The target was a DUF1436 family protein from Burkholderiaceae.

Target sequence: MLSEPNWKSRLTAKMTEEFLCIVPQSGYRLAMAEPMATERLLTRDASAVEIGNAIQGALAESRFLSLKEASALSLTAESRYSEWVQSLMDRFAYKTRRALFKNMKSCSVARSAERLVFVPSHHDKLDSWSRSVGDGIEDVIIPGTSSPSEIGAALIVAFGRCT

Starting nanobody, numbered sequentially along the chain: QVQLVESGGGLVQPGGRLRLSCAASGFHFINFIFQWYRQSPGTERELVAAINTVDGKTDYGDSVKGRFTISRDNAKTTVYLEMNSLKPEDTATYYCSAFYQYKNYWGRGTQVTVSS

The predicted pose of the binder on its target:
Amino acid sequence: MLSEPNWKSRLTAKMTEEFLCIVPQSGYRLAMAEPMATERLLTRDASAVEIGNAIQGALAESRFLSLKEASALSLTAESRYSEWVQSLMDRFAYKTRRALFKNMKSCSVARSAERLVFVPSHHDKLDSWSRSVGDGIEDVIIPGTSSPSEIGAALIVAFGRCT
Amino acid sequence: QVQLVESGGGLVQPGGRLRLSCAASGFHFINFIFQWYRQSPGTERELVAAINTVDGKTDYGDSVKGRFTISRDNAKTTVYLEMNSLKPEDTATYYCSAFYQYKNYWGRGTQVTVSS
Repeated sequence: MLSEPNWKSRLTAKMTEEFLCIVPQSGYRLAMAEPMATERLLTRDASAVEIGNAIQGALAESRFLSLKEASALSLTAESRYSEWVQSLMDRFAYKTRRALFKNMKSCSVARSAERLVFVPSHHDKLDSWSRSVGDGIEDVIIPGTSSPSEIGAALIVAFGRCT
Repeated sequence: QVQLVESGGGLVQPGGRLRLSCAASGFHFINFIFQWYRQSPGTERELVAAINTVDGKTDYGDSVKGRFTISRDNAKTTVYLEMNSLKPEDTATYYCSAFYQYKNYWGRGTQVTVSS
């Protein structure tokens, strides 16, 4: 019998000068973009409340998957990612992948019963972001019961910590 | 660069056994989901078995459950598929796969033929 007690609903948030995109992540241990997710693509002037509502909705779509389900989903992950990239390039008139990713920031968000944890990242290059022990980047942590306004504000703070 | 090399395939009689190996290189082995798939001509790939190398948890396709066992040796960066009670229906090319980030990496495949 598979156990779910350590699963935490999660998402990634990607931000450029043009947009904020919030994508729920689903999986077993390693998570992938949820293919059935509602599109959550916000303008840069979105309010903290709008951002918080999008985060809550995305977290609600984040699924724990059995190992068999995650394996099956992995087979189409590359094509789904390529389609997502091309869609953003078309919508916001980025001519190349390099242009799309040049100044893109990435944060992840995970929810447990007690807390929401917002993890800023360091942009390596292109579509690669990382964290390491001792990198000096601090997570933003707020209560799990936080309001949408507080949740949106926390993500904004987290993006301010990205390097 | 990630590389996967399968071995151990061959011709075997019904009821026989084979052990497939998938030697992996070019990455940190521990953080992957490894899978065995099989495919016969004119069919879609079928998941045979999967293993998470971190916690060793496994899953199996319904048609092989109880007959096949997937395992790993983290020190040798190798995943195995022990196949017992083989049937003609198990005849296929068997592929090792590792999922990393958004991409699956595939070996070249190894042929298993169960001939009655």

All structures and outcomes were computed rather than measured, so every statement about binding is a prediction drawn from a modelled interface.

The first mutant, K103H+N104R, altered neighboring residues in the binder's CDR3. K103 had rested against target E78, while N104 had hydrogen-bonded to target S74, including its backbone. The predicted verdict was detrimental, and the starting design remained the incumbent. The mutant could not be placed on the target with confidence, so its contacts were unknown. A long arginine may have been a poor substitute for the compact asparagine, but the loss of the lysine could also have mattered.

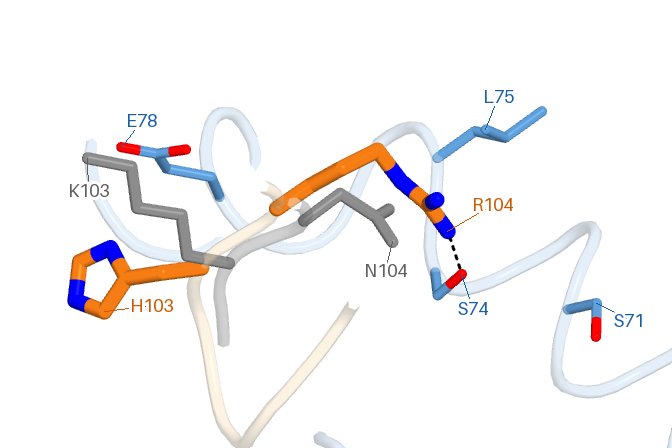
K103H+N104R near target S71, S74, L75 and E78, with old side chains in gray, new ones in orange and target residues in blue. Only one of the repeated predictions is pictured each time, with dashes for its possible hydrogen bonds; the description keeps to bonds found in a majority of the models.

Y102H replaced a CDR3 tyrosine that lay against target E78 and Y81 and shared a backbone-to-backbone hydrogen bond with E78. Its predicted effect on binding, relative to the incumbent, was to improve it, and H102 was carried forward. The histidine kept the hydrogen bond and the contact with Y81 but no longer pressed on E78. The smaller ring may have fitted more comfortably beside the glutamate while still offering a flat face to the target's tyrosine.

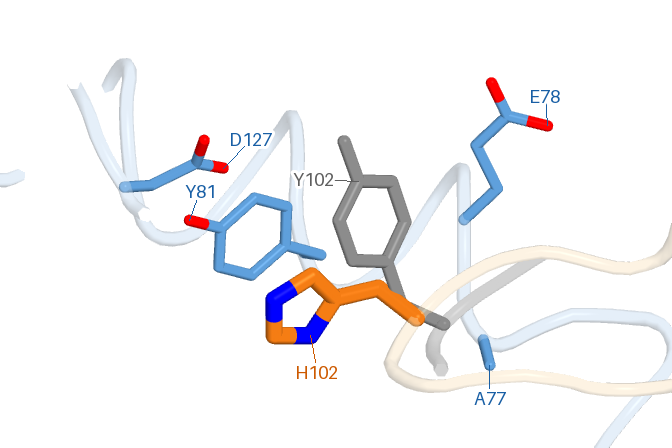
Y102H among target A77, E78, Y81 and D127.

F32Y+I33P changed CDR1, where F32 had made no lasting contact and I33 had touched target L30 and L67. Versus the incumbent, this mutant was predicted to be the weaker binder. Y32 only grazed L30, and P33 kept L30 but lost L67. Proline probably lacked the reach to bridge the leucines and may have constrained the loop, although its effect was not separated from that of Y32.

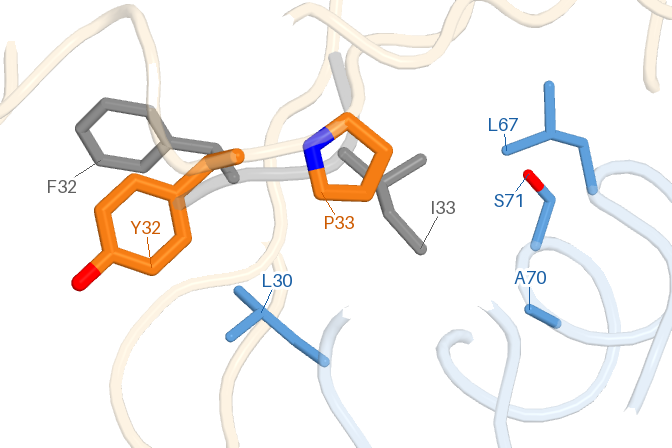
F32Y+I33P with target L30, L67, A70 and S71.

N52S+F99I shrank the binder's N52, which lay against target R29 from CDR2, and its F99, which spanned target M32, S74 and A77 from CDR3. The computed verdict was unfavorable. S52 touched Y28 instead of R29, and I99 retained only S74, to which the binder's Q35 gained a hydrogen bond. A branched aliphatic side chain apparently covered less of this patch than a phenyl ring, though either substitution could have caused the decline.

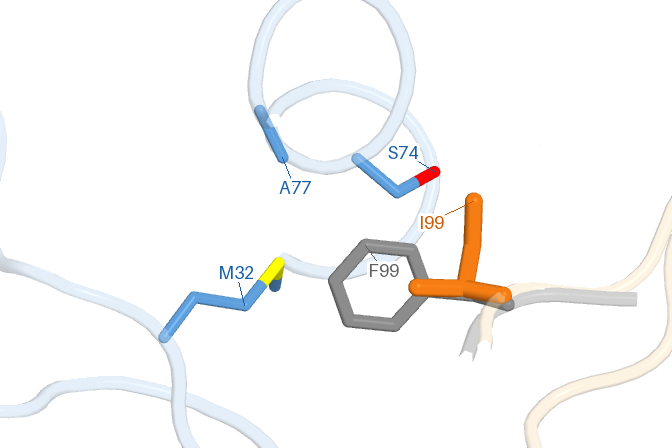
F99I beside target M32, S74 and A77.

N52Y+T58F introduced aromatic rings into CDR2, replacing the asparagine against target R29 and a threonine that only brushed target L67. What the pair did to predicted binding was strengthen it, and both substitutions entered the incumbent. Y52 extended across the target's Y28, R29 and L30, whereas F58 remained peripheral. The binder's Y100 also came to rest on L30, while its D59 lost contact with L67 and its K103 eased away from E78. A tyrosine ring can lie against aromatic, arginine and leucine side chains alike, which made Y52 the likelier source of the gain, though this pair could not prove it.

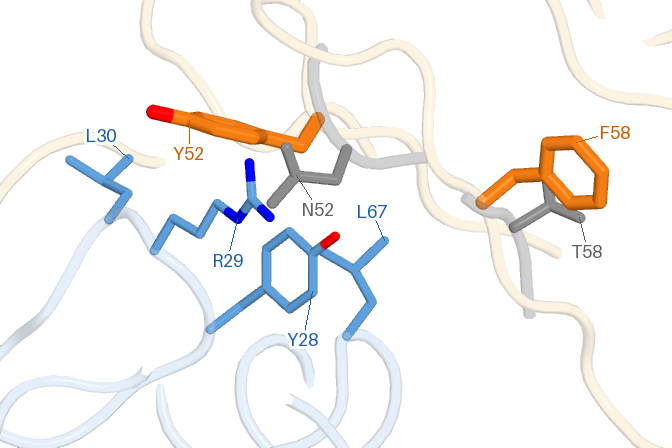
N52Y+T58F with target Y28, R29, L30 and L67.

D59E+F99Y lengthened each of its side chains slightly. In CDR2, D59 had touched target K68 and hydrogen-bonded to its backbone, while F99 had covered target M32, S74 and A77. Against the incumbent, the mutant was modelled as a far weaker binder. Y99 kept the phenylalanine's partners, and E59 touched L67 and K68, but the hydrogen bond was gone. The binder's framework L47 also lost K68 and S71. The extra methylene may have carried the carboxylate past its backbone partner, although a cost from the tyrosine hydroxyl could not be excluded.

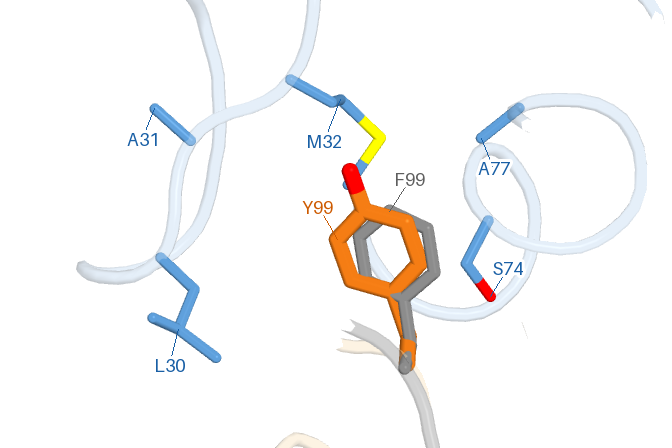
F99Y among target L30, A31, M32, S74 and A77.

F58T+K103D restored the original threonine and reversed a CDR3 charge. F58 had only skimmed target L67, and K103 by then scarcely reached target E78. The predicted verdict was beneficial, and the mutant became the incumbent. T58 was as peripheral as F58, and D103 placed a negative charge near that of E78, which would ordinarily be unfavorable. Elsewhere, the binder's D55 settled against target Y28 and its D59 regained L67. Those adjustments may have helped, but the substituted residues' own contacts did not explain the gain, and neither could be credited alone.

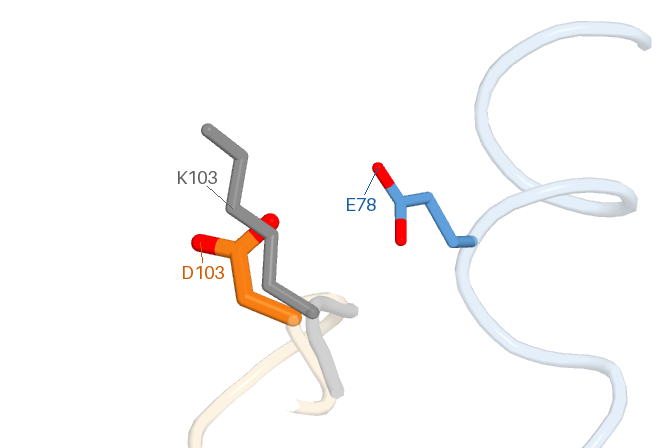
K103D next to target E78.

Y100R+N104H changed CDR3 at a tyrosine that leaned on target L30 and at the asparagine hydrogen-bonded to target S74. Its effect on computed binding was essentially nil, and the incumbent was retained. R100 still touched L30, presumably through the nonpolar part of its side chain. H104 bonded to the backbone of S74, contacted S74, L75 and E78, and used its own backbone to hydrogen-bond with E78. Meanwhile the binder's H102 lost its backbone bond to E78, so gains and losses may have cancelled.

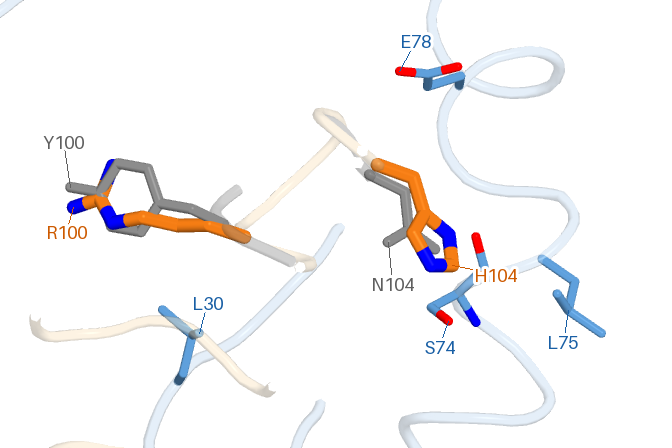
Y100R+N104H with target L30, S74, L75 and E78.

K57A+N104H paired the same histidine, in place of the asparagine bonded to target S74, with truncation of a CDR2 lysine that lay along target Y28. Versus the incumbent, it was expected to bind far more weakly. H104 hydrogen-bonded to S74 and E78 and touched L75. A57 still reached Y28, but the binder's D55 no longer rested on that ring, and its I33 lost target L30. Removing the long lysine may have loosened the binder's hold on this target loop, with the histidine possibly adding to the cost.

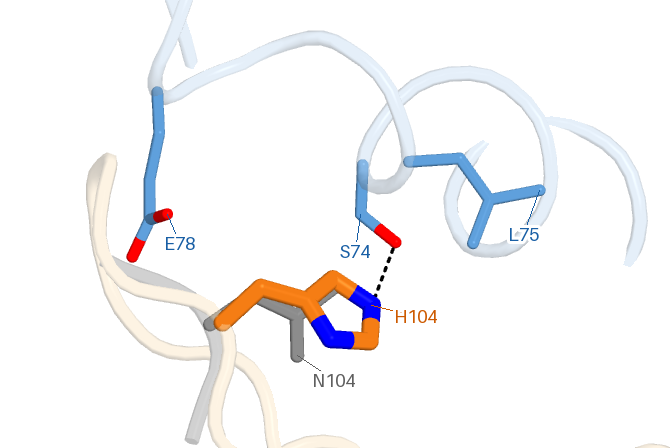
N104H beside target S74, L75 and E78.

T53P+N104H again replaced the asparagine bonded to target S74, this time along with a CDR2 threonine that had no steady partner. The predicted verdict was strongly detrimental. P53 made no steady contact either, H104 engaged only S74, and the binder shifted on the target. Its I33 left L67, its Q35 left S71, and its Y37 exchanged a bond to the backbone of S71 for another to the same serine. Binder L47 met L67, while binder K57 approached the like charge of target R29. Proline may have distorted CDR2 enough to move the whole interface, though it was not tested alone.

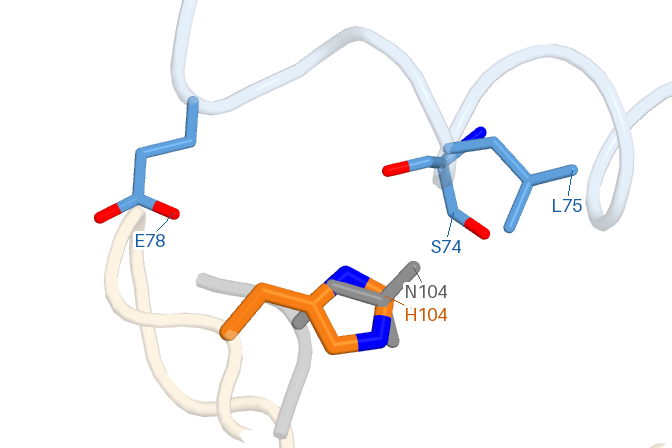
N104H with target S74, L75 and E78.

N31V+T58M altered marginal positions: N31 in CDR1 had brushed target L30, and T58 had brushed target L67. What it did to modelled binding was reduce it sharply. V31 had no persistent contact, and M58 was no more engaged than the threonine. The contacts offered no explanation for so large a loss.

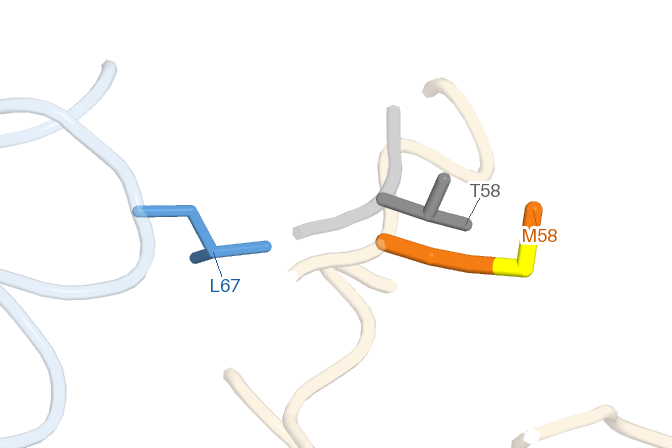
T58M near target L67.

N104H was then made alone, removing the asparagine that hydrogen-bonded to target S74. Compared with the incumbent, it was predicted to be the weaker binder. Yet H104 kept a bond to S74, lay against S74, L75 and E78, and added a backbone hydrogen bond to E78. More contact evidently did not mean a better fit, perhaps because the ring sat less easily against the helix than the small amide. The result suggested that R100 had offset a penalty in the earlier pairing, whereas A57 and P53 had deepened it.

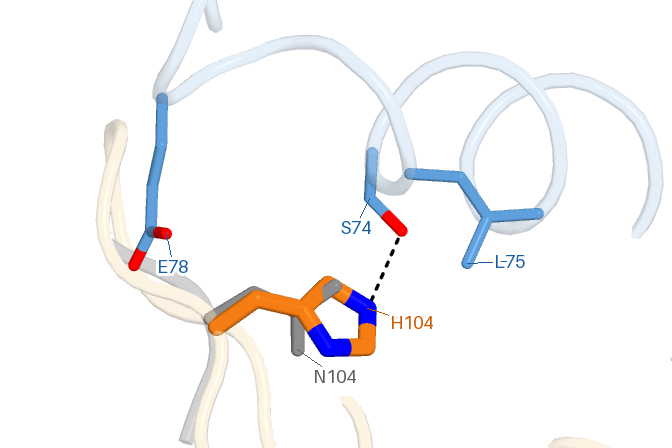
The single substitution N104H with target S74, L75 and E78.

A50I enlarged a CDR2 alanine that sat against target L67. The computed verdict was detrimental. I50 reached L67, K68 and S71, but its neighbors in the binder paid for this: Y37 lost its hydrogen bond to the backbone of S71, L47 lost contact with S71, and D59 lost its bond to the backbone of K68. The isoleucine probably acted as a wedge, holding the binder off a helix that alanine had let it approach closely.

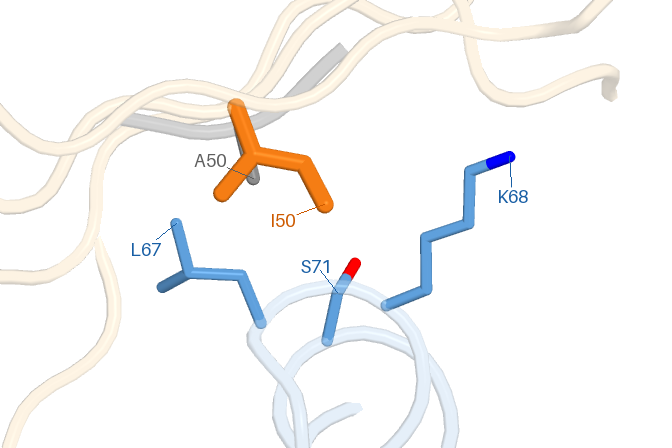
A50I against target L67, K68 and S71.

Y52T removed the CDR2 ring that covered target Y28, R29 and L30. Its predicted effect was to weaken binding greatly. T52 made no sustained contact, and the damage spread: binder D55 stopped resting on Y28, binder Y100 left L30, and binder N104 lost its bond to S74. This single substitution supported the inference that the tyrosine both covered the target loop and steadied the contacts around it.

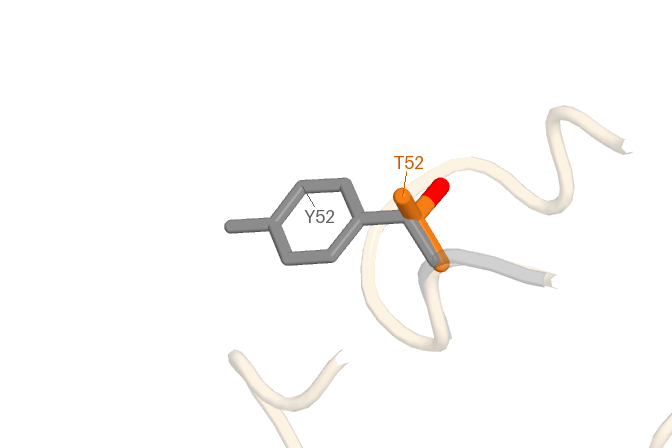
Y52T, with the old binder laid onto the new pose and no target residue close enough to be drawn.

D59T replaced the CDR2 aspartate that touched target L67 and K68 and hydrogen-bonded to the backbone of K68. Versus the incumbent, the mutant was expected to be a much weaker binder. Modelling found no reliable placement for it, so no new contacts could be assigned. Together with the earlier glutamate mutant, this suggested that the site called for both a carboxylate and the particular reach of aspartate.

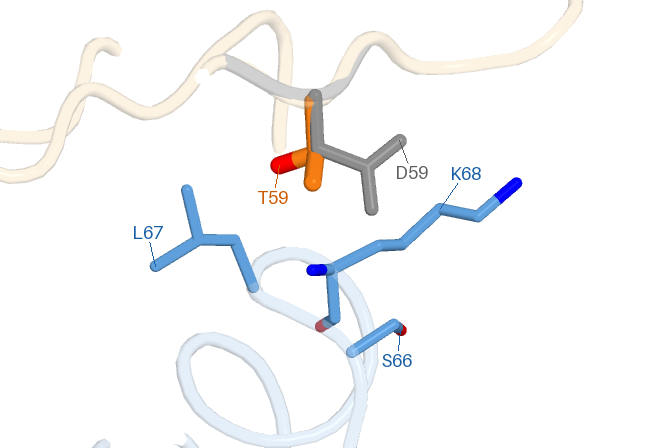
D59T, laid onto the earlier design's pose, with target S66, L67 and K68.

I51L+F99Q changed a CDR2 isoleucine that grazed target L67 and the phenylalanine that covered target M32, S74 and A77. The predicted verdict was heavily unfavorable. L51 had no stable contact, Q99 only brushed M32 and S74, and the binder moved. Its I33 lost L67, its Q35 lost S71, and its Y37 hydrogen-bonded to S74 instead of the backbone of S71. Binder L47 reached L67, and binder K57 came near the positive charge of target R29. A flexible, polar glutamine probably could not replace the ring on this largely nonpolar patch, although L51 may have contributed.

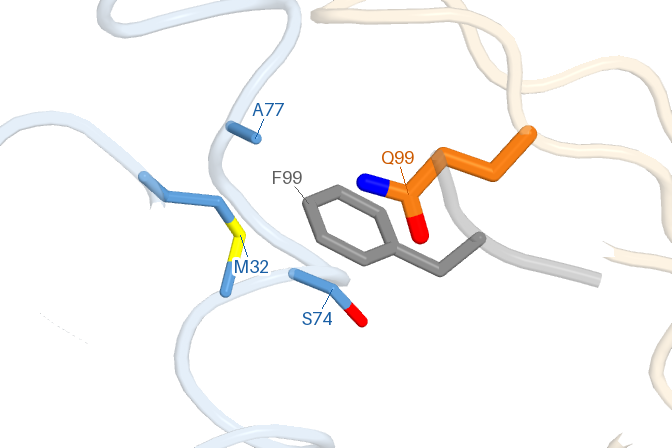
F99Q beside target M32, S74 and A77.

The best design overall carried N52Y+Y102H+K103D. It was predicted to bind far better than the starting nanobody, with moderate confidence in the modelled interface.

Final sequence: QVQLVESGGGLVQPGGRLRLSCAASGFHFINFIFQWYRQSPGTERELVAAIYTVDGKTDYGDSVKGRFTISRDNAKTTVYLEMNSLKPEDTATYYCSAFYQHDNYWGRGTQVTVSS

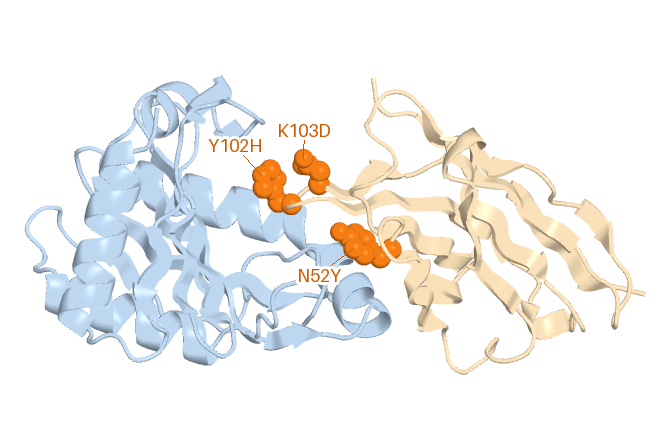
The final complex, with the target in pale blue, the binder in pale orange and the side chains that differ from the start as orange spheres.

The predictions favored a binder that covered the target's Y28–L30 loop while staying close to the helical surface running from L67 to Y81. On the loop, they favored a large aromatic residue at binder position 52. It was flanked by K57 against target Y28, by D55, which hydrogen-bonded to Y28 and formed a salt bridge with R29, and by I33, which linked target L30 and L67.

Around target L67, K68 and S71, they favored a small residue at binder position 50 and aspartate at 59, with framework Y37, L47 and the D62 salt bridge to K68 completing the fit and W106 resting on target L75. In CDR3, the preferred residues were histidine at 102 against target Y81, asparagine at 104 for target S74, and phenylalanine at 99 over target M32 and A77, though F99 was only ever replaced in paired mutants. Binder D103 was accommodated near target E78, without evidence that the like charges themselves helped.

The predictions disfavored added bulk at binder positions 50 and 104, a small side chain at 52 and departures from aspartate at 59. Mutants with proline at 33 or 53 also fared poorly. Extra contacts were no guarantee of better predicted binding, particularly when they displaced hydrogen bonds to the target's backbone.